Side-chain swaps in a minibinder against a TusA-related sulfurtransferase

The target is a TusA-related sulfurtransferase, or possibly one domain of it, with the sequence: MSPESPEPTEPPDQPEPPVVDARGLRCPLPVIRLAQAAKDLPAGALVEVWATDPAARADVPAWCRMRGHELVATTELDQGTDGAHTAYRVRLGG

The starting minibinder has the sequence: GEEEKVKKAKEMIKEAAEKTGDKEVKEFAENFDKEVETSPAARMAVEKVDEFDSPEQAAEFIKAII

Structure prediction before any mutation:
């Protein structure tokens, strides 16, 4: 049994932003949690919130506009019959 | 209607300012009648007034959007 140590052979690392898990939370909690996380991050940083409440589709972009942040991606994630959520990736302005 | 939601939002935000002691929320509350005319933050607070679970949650939301 030779445990050949794998070299780092992964695809190029994509920076993973901090994730705010707001799945199952109703409006206005996804925006509150996102804003709380953003306070500790510098301008230019990425942060991502996961939400299931449909109101977040309007609320996250509105928050970005009001605070000068950029909504860089909205990803629909469907993980089986009950795992669906939306990921909103935001770049903080400064 | 809308006038009722604005009045409700003003009362909730005043309570939030009193309970939290937050200076920014207090200033927002004191200027709310003017803010509702011109501020996207105030209009969003009015839109969400029935969604807040507590005055403390309302204060956190206001701080998030102003």
């Amino acid at each position: 049994m030779s445990p050949e140590s794998p070299e780092p052979t992964e695809p190029p690392d994509q920076p993973e932003p901090p994730v705010v898990d707001a799945r199952g939370l109703r409006c206005p909690l996804p925006v509150i949690r996102l804003a709380q996380a953003a306070k500790d991050l510098p301008a230019g940083a990425l942060v991502e919130v996961w939400a299931t409440d449909p109101a977040a589709r309007a609320d996250v972009p509105a928050w970005c506009r009001m605070r000068g942040h950029e909504l860089v991606a909205t990803t629909e994630l469907d993980q089986g019959t009950d795992g669906a959520h939306t990921a909103y990736r935001v770049r903080l302005g400064g | 209607g809308e006038e009722e939601k604005v009045k409700k939002a003003k009362e909730m935000i005043k309570e939030a300012a009193e309970k939290t002691g937050d200076k920014e929320v207090k200033e927002f509350a004191e200027n709310f009648d003017k803010e509702v005319e011109t501020s996207p933050a105030a209009r969003m607070a009015v839109e969400k007034v029935d969604e807040f679970d507590s005055p403390e949650q309302a204060a956190e939301f206001i701080k998030a959007i102003i």

All structures and binding outcomes here are computed predictions, not experimental measurements.

1. The mutant carrying M44L and F61T ranks far lower than the starting design, which serves as the reference. In that design, Met44 in the binder's third helix lies against the target's Asp59, while Phe61 in the fourth helix covers a nonpolar patch formed by the target's Pro28, Val31 and Ile32. The mutant cannot be placed reliably on the target, so its contacts are unknown. A small, polar threonine would plausibly leave the patch poorly covered, but the branched leucine at position 44 may share the blame.

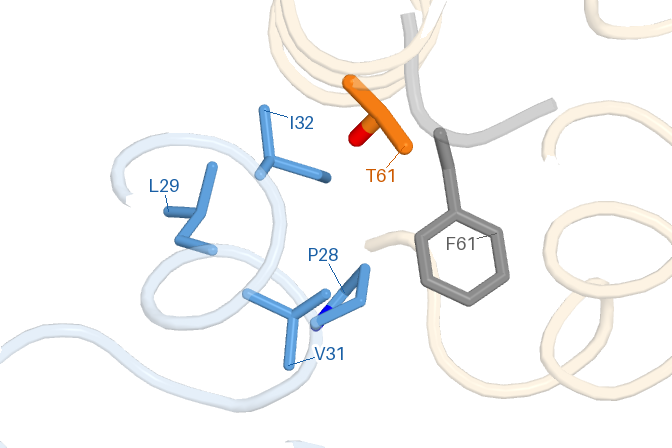
The F61T swap beside the target's Pro28, Leu29, Val31 and Ile32, with the old side chain in gray, the new one in orange and target residues in blue. The close-ups each come from a single predicted structure, whose polar contacts are dashed; the text follows the consensus of the predictions, so the two can differ.

2. E51F together with I66Q ranks better, and this mutant becomes the reference. Phe51, in the third helix, meets the target's Cys27 as the glutamate did, but offers the sulfur-containing side chain an aromatic ring in place of a charge. At the binder's C-terminus, Ile66 only grazes the target's Arg67, whereas Gln66 forms a backbone hydrogen bond with it. Elsewhere, the binder's Met44 gains contact with the target's Ala62, and the binder's Lys63 is no longer close to the like-charged Lys39 of the target. Either swap could account for the gain.

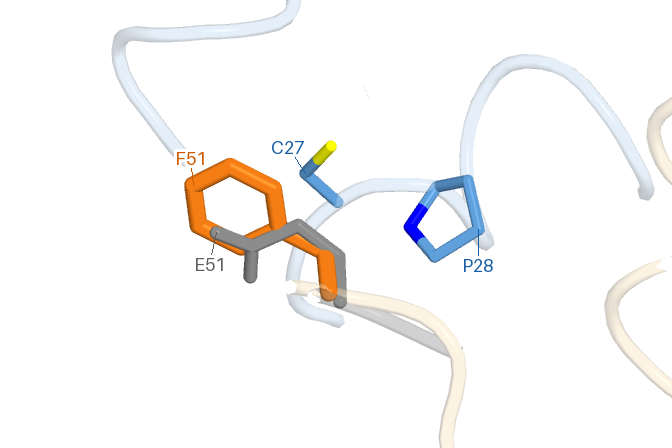
The E51F swap with the target's Cys27 and Pro28.

3. Q57M leaves the ranking essentially unchanged and is not kept. Gln57, in the fourth helix, rests on the target's Pro28, and methionine preserves that contact while also reaching the target's Leu29. The binder's Phe61 meanwhile loses touch with the target's Val31. A more hydrophobic side chain might seem suited to a proline and a leucine, but it brings no net predicted benefit here.

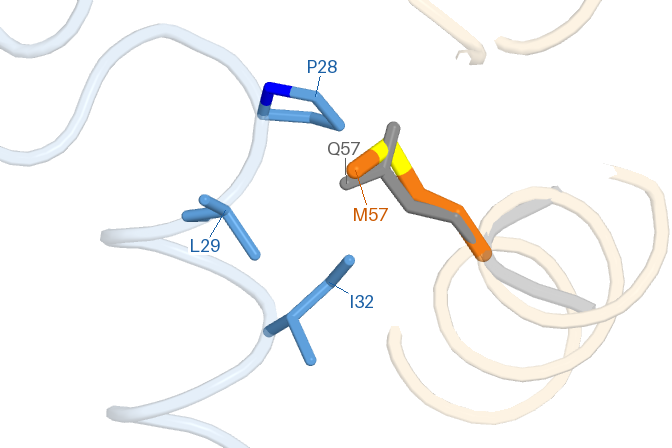
The Q57M swap with the target's Pro28, Leu29 and Ile32.

4. The pair A64V and I65V, both in the fourth helix, is disfavored by the calculation. In the reference, Ala64 makes backbone hydrogen bonds with the target's Trp63 and Arg67. Val64 adds side-chain contact with the target's Ile32 and Ala35, but keeps only the bond to Trp63, while Val65 still meets the target's Met66 as isoleucine did. The binder's Glu60 gains the target's Gln36, yet Met44 parts from the target's Ala62 and Phe61 from its Val31. These shifts suggest that the extra bulk at position 64 reseats the helix, although the shorter side chain at 65 could also contribute.

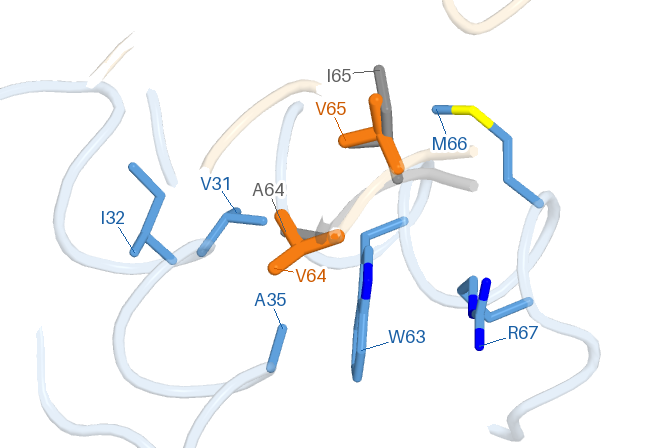
The A64V and I65V swaps among the target's Val31, Ile32, Ala35, Trp63, Met66 and Arg67.

5. M44R is predicted to be very harmful. The reference's Met44 stretches across the target's Asp59, Ala62 and Met66, and with arginine in its place the model finds no dependable binding arrangement. The nearby aspartate might appear to invite a positive charge, but the rest of this surface is nonpolar, and enclosing a guanidinium group there would probably be costly. Since the leucine of the first mutant also accompanies a steep fall, methionine's slender, flexible shape may matter as well as its neutrality.

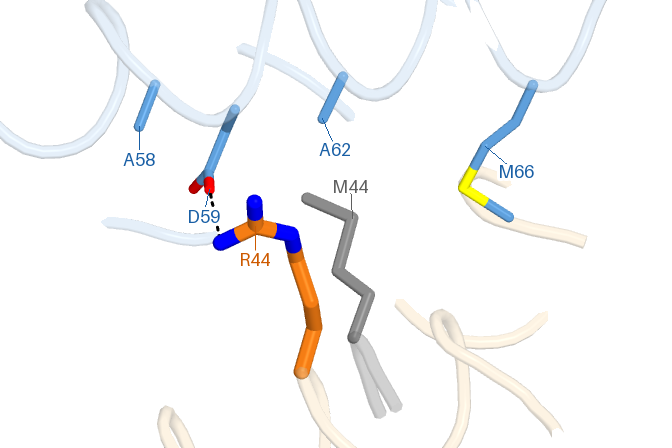
The M44R swap near the target's Ala58, Asp59, Ala62 and Met66.

6. With Q57E, the mutant ranks about level with the reference, which stays in place. Like methionine before it, glutamate retains the contact with the target's Pro28 and extends to its Leu29. Amide, thioether and carboxylate thus fare alike at this position. A reasonable inference is that the carbon stem of the side chain supplies the useful contact, while the chemistry of the tip matters little.

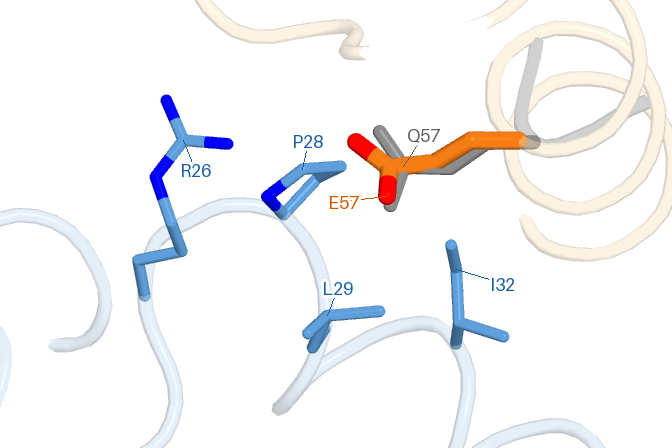
The Q57E swap with the target's Arg26, Pro28, Leu29 and Ile32.

7. Combining A64S and Q66S gives a mutant that ranks worse. Ser64 maintains the backbone hydrogen bond with the target's Trp63 but loses the one with its Arg67. Ser66 also gives up the bond that glutamine made with Arg67 and only brushes that residue. The binder's C-terminal end therefore appears less firmly attached, perhaps in part because serine supports a helix less well than alanine. The contributions of the two swaps cannot be separated.

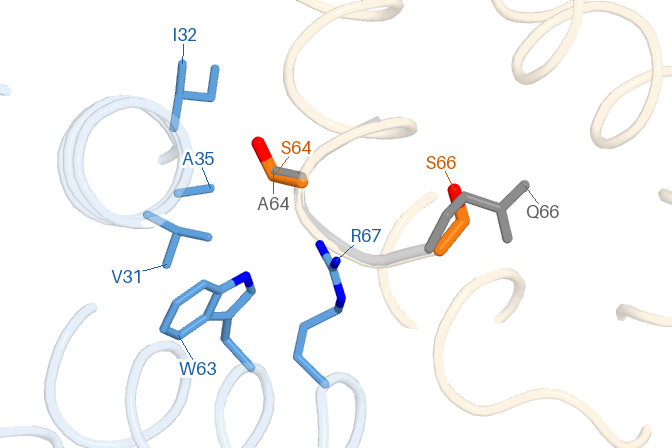
The A64S and Q66S swaps near the target's Ile32, Ala35, Trp63 and Arg67.

8. The calculation strongly disfavors P40L with I65F. Pro40, in the third helix, and Ile65, in the fourth, both lie against the target's Met66. Their replacements keep those contacts, and the ring of Phe65 reaches further, to the target's Val31 and Trp63. The broader contact does not explain the fall in rank. The ring may be too large for the available space, or the loss of proline may alter how the third helix begins.

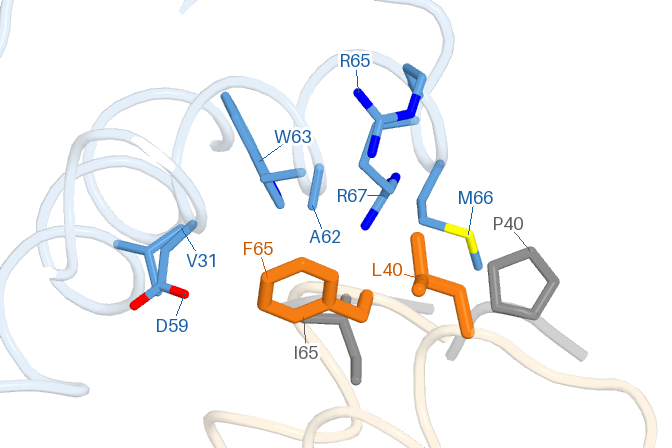
The I65F and P40L swaps around the target's Val31, Ala62, Trp63 and Met66.

9. A45V ranks higher and is carried forward in the new reference. Position 45 lies in the third helix, next to Met44, but neither alanine nor valine makes a lasting contact with the target. The interface thus offers no direct explanation. The larger nonpolar side chain may fill space within the binder and steady the helix that presents Met44, Lys48 and Phe51.

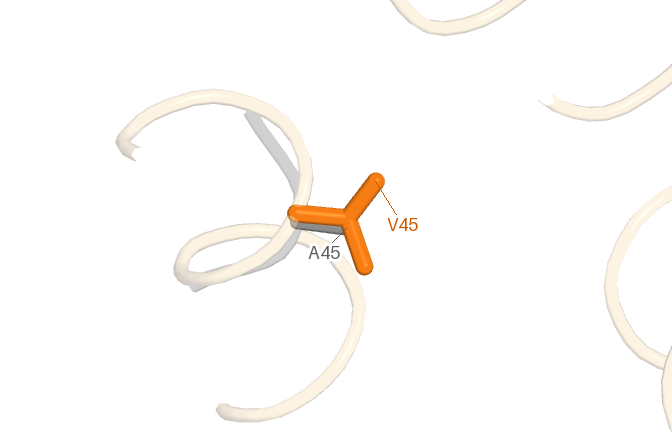
The A45V swap, with no target residue near enough to be drawn.

10. The mutant with K48N and F51E ranks much worse. Lys48, in the third helix, plays a double role in the reference, lying along the target's Cys27 and forming a salt bridge with its Asp59. Asparagine retains the cysteine contact but, being short and neutral, cannot make the bridge. Glu51, a return to the starting residue, still touches Cys27 and pairs with the target's Arg26, and the binder's Ile65 gains the target's Trp63. These additions evidently do not compensate for giving up the lysine and the aromatic ring together.

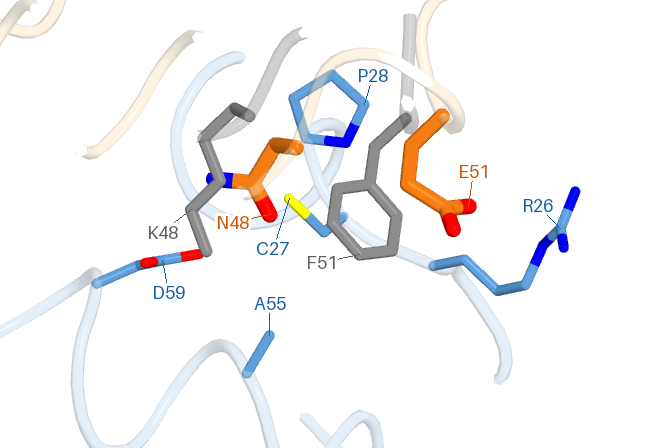
The K48N and F51E swaps with the target's Arg26, Cys27, Pro28 and Asp59.

11. Q57Y paired with I65Y also ranks far below the reference. The swaps put large phenolic rings where the binder's Gln57 meets the target's Pro28 and where its Ile65 meets the target's Met66. No trustworthy complex emerges from the prediction. Position 65 is the more suspect, because another aromatic residue there accompanies a large loss in mutant 8. However, the tolerance of position 57 is known only for slimmer side chains and may not extend to tyrosine.

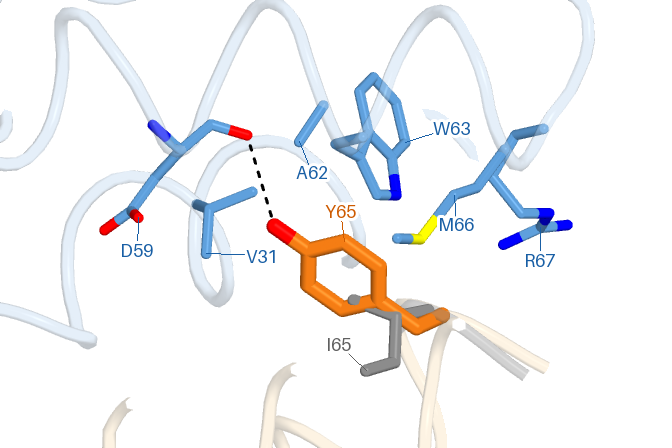
The I65Y swap near the target's Val31, Ala62, Trp63 and Met66.

12. E4M with F61L is favored by the calculation, and both swaps enter the reference. Position 4, in the binder's first helix, has no consistent contact with the target as either glutamate or methionine. Leu61 keeps the contacts of phenylalanine with the target's Pro28 and Ile32 but no longer reaches its Val31, and the binder's Met44 loses the target's Ala62. The design therefore improves while touching less. Leucine may fit the nonpolar patch more comfortably than a rigid ring, though this mutant alone cannot exclude an indirect effect of Met4.

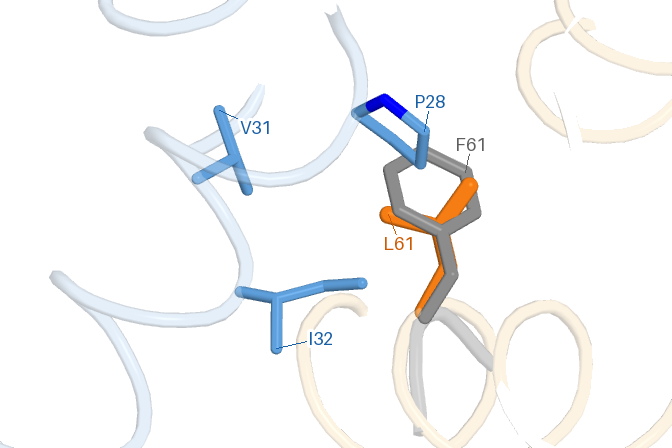
The F61L swap over the target's Pro28, Val31 and Ile32.

13. Introducing A41W and Q66E makes the mutant rank far lower. In the reference, Ala41 of the third helix just skims the target's Met66, and the binder's Gln66 has its backbone hydrogen bond with the target's Arg67. The mutant's position on the target is too uncertain for contacts to be assigned. Tryptophan may overfill a gap suited to a methyl group. Glutamate would seem compatible with a neighboring arginine, but its own effect is unknown.

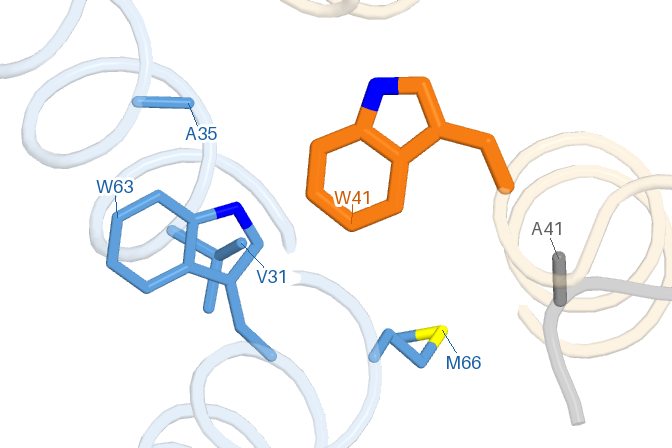
The A41W swap near the target's Val31, Ala35, Trp63 and Met66.

14. L61I and I65F together are predicted to be strongly harmful. Ile61 touches the target's Pro28 and Ile32, just as leucine does. Phe65 again spreads from the target's Met66 to its Val31 and Trp63, and this time the binder's Met44 loses contact with Met66. Every mutant so far with an aromatic residue at position 65 ranks far lower, which suggests that a ring crowds this part of the interface. Each carries a second swap, however, and here the β-branched isoleucine may add a cost of its own.

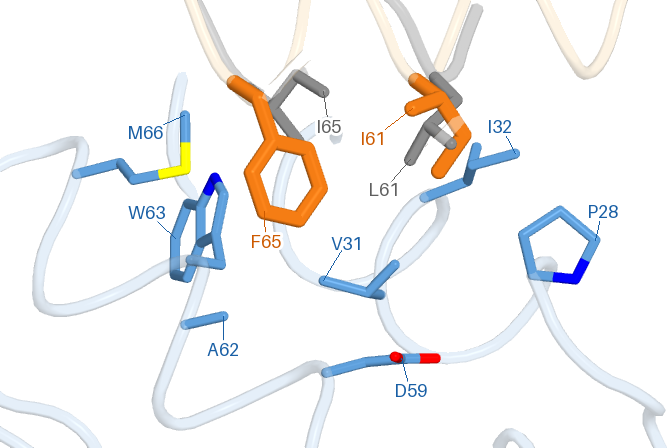
The I65F and L61I swaps with the target's Pro28, Val31, Ile32, Trp63 and Met66.

15. On its own, L61E ranks far worse. It replaces the leucine covering the target's Pro28 and Ile32 with a carboxylate, and the model no longer settles on a credible complex. These nonpolar residues can offer a charge nothing in exchange for the water it would lose. Together with the threonine of the first mutant, this result points to a need for a hydrophobic side chain at position 61.

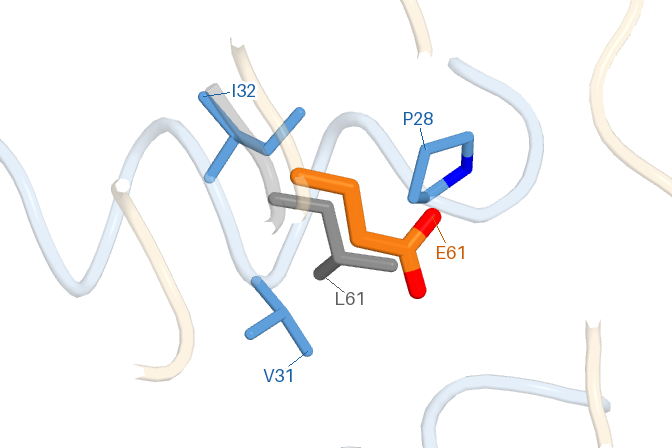
The L61E swap beside the target's Pro28, Val31 and Ile32.

16. A large drop in rank follows K48S. Serine is too short to reproduce either role of the lysine: the salt bridge with the target's Asp59 disappears, and only glancing contact with its Cys27 and Pro28 remains. The binder's Met44 regains the target's Ala62, to no avail. This single swap establishes the predicted importance of Lys48. Because the asparagine of mutant 10 keeps the Cys27 contact and that mutant also falls steeply, the salt bridge is the likeliest common cause.

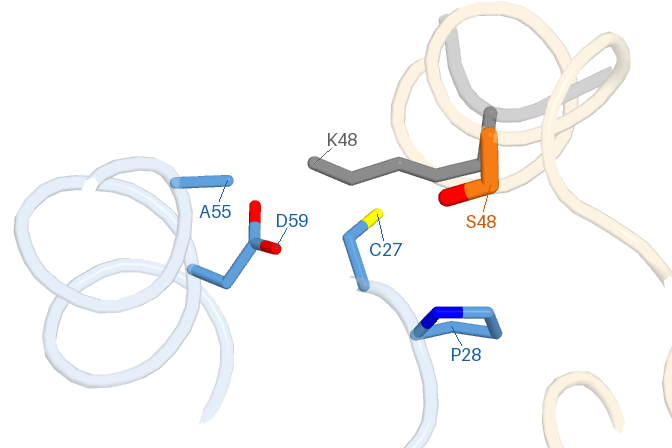
The K48S swap with the target's Cys27, Pro28, Ala55 and Asp59.

17. The mutant bearing L61F and Q66R is heavily disfavored. Phe61 restores the contact with the target's Val31 alongside those with Pro28 and Ile32, and the binder's Met44 again reaches the target's Ala62. Arg66 preserves the backbone hydrogen bond with the target's Arg67, but the binder's Ala64 loses its own bond with that residue. Placing one arginine near another may introduce repulsion and unsettle the end of the fourth helix.

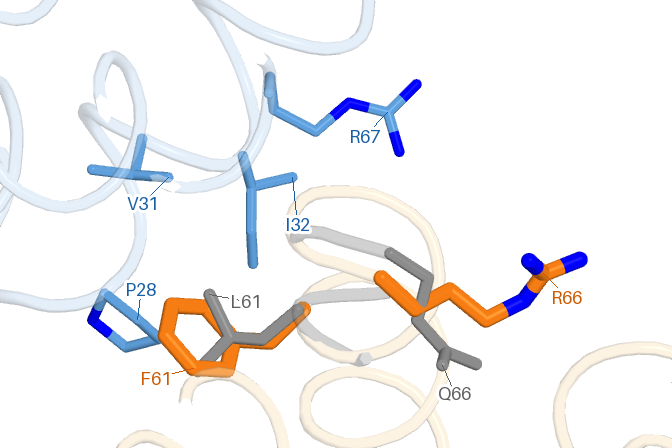
The L61F and Q66R swaps with the target's Pro28, Val31, Ile32 and Arg67.

18. L61F alone ranks lower than the reference, though less severely than the preceding pair. Contacts return between Phe61 and the target's Val31 and between Met44 and the target's Ala62, while the bond from Ala64 to the target's Arg67 survives. Since Met4 is still present, the comparison shows that leucine itself is preferred at position 61, presumably for its fit rather than its reach. It also indicates that Q66R causes the additional loss in mutant 17.

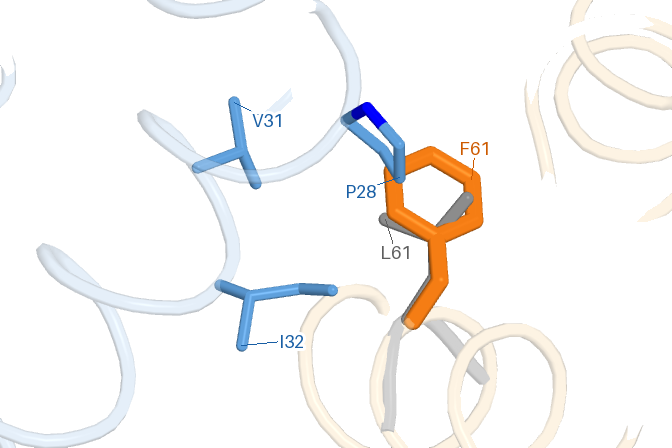
The L61F swap over the target's Pro28, Val31 and Ile32.

19. F51V with Q66D is predicted to be harmful. Val51 still meets the target's Cys27, but with less surface than the phenylalanine ring provides. Asp66 loses the backbone hydrogen bond with the target's Arg67 and makes no persistent contact at all, despite its complementary charge. Either change could be responsible, and neither is kept.

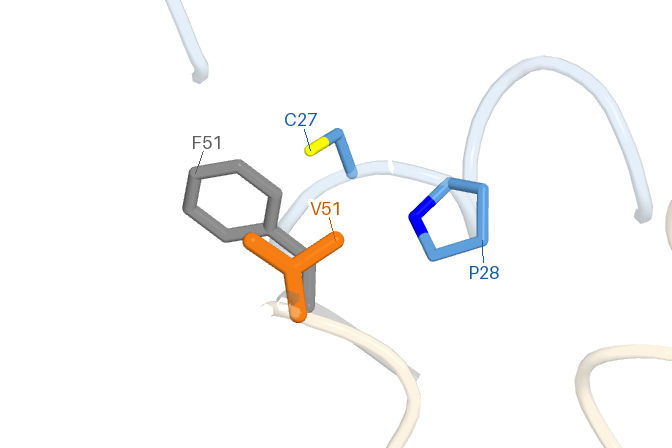
The F51V swap with the target's Cys27 and Pro28.

The best design overall is mutant 12, which carries E4M, A45V, E51F, F61L and I66Q. It ranks far higher than the starting design, and its interface is predicted with confidence.

Its sequence is: GEEMKVKKAKEMIKEAAEKTGDKEVKEFAENFDKEVETSPAARMVVEKVDFFDSPEQAAELIKAIQ

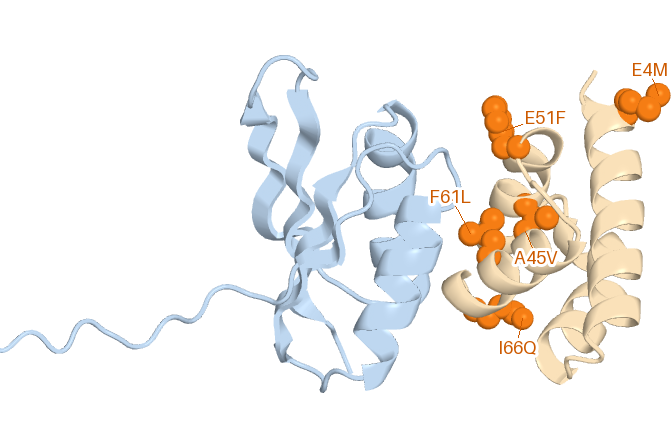
The final complex, with the target in pale blue, the binder in pale orange and the side chains that differ from the starting design as orange spheres.

For this target, the predictions favor a closely fitted, largely nonpolar interface on the binder's third and fourth helices, secured by a salt bridge. The clearest preferences are for lysine at position 48 to pair with the target's Asp59, leucine at 61 to cover its Pro28 and Ile32, and methionine at 44 against its Met66. Pro40 and Ile65 also flank that target methionine, and the binder's Phe52 and Glu60 meet the target's Pro28 and Ile32, respectively. With less certainty, because the swaps come in pairs, the predictions favor phenylalanine at 51 against the target's Cys27, alanine at 64 for backbone bonding with its Trp63 and Arg67, and glutamine at 66 beside Arg67. Position 57 accepts glutamine, methionine or glutamate, and valine at 45 is predicted to help without a direct contact.

The calculation disfavors arginine at binder positions 44 and 66, a negative charge at 61 and short neutral side chains at 48, and probably also aromatic rings at 65 and bulk at 41. Wider contact is not in itself rewarded: at position 61, leucine ranks above a phenylalanine that touches more of the target.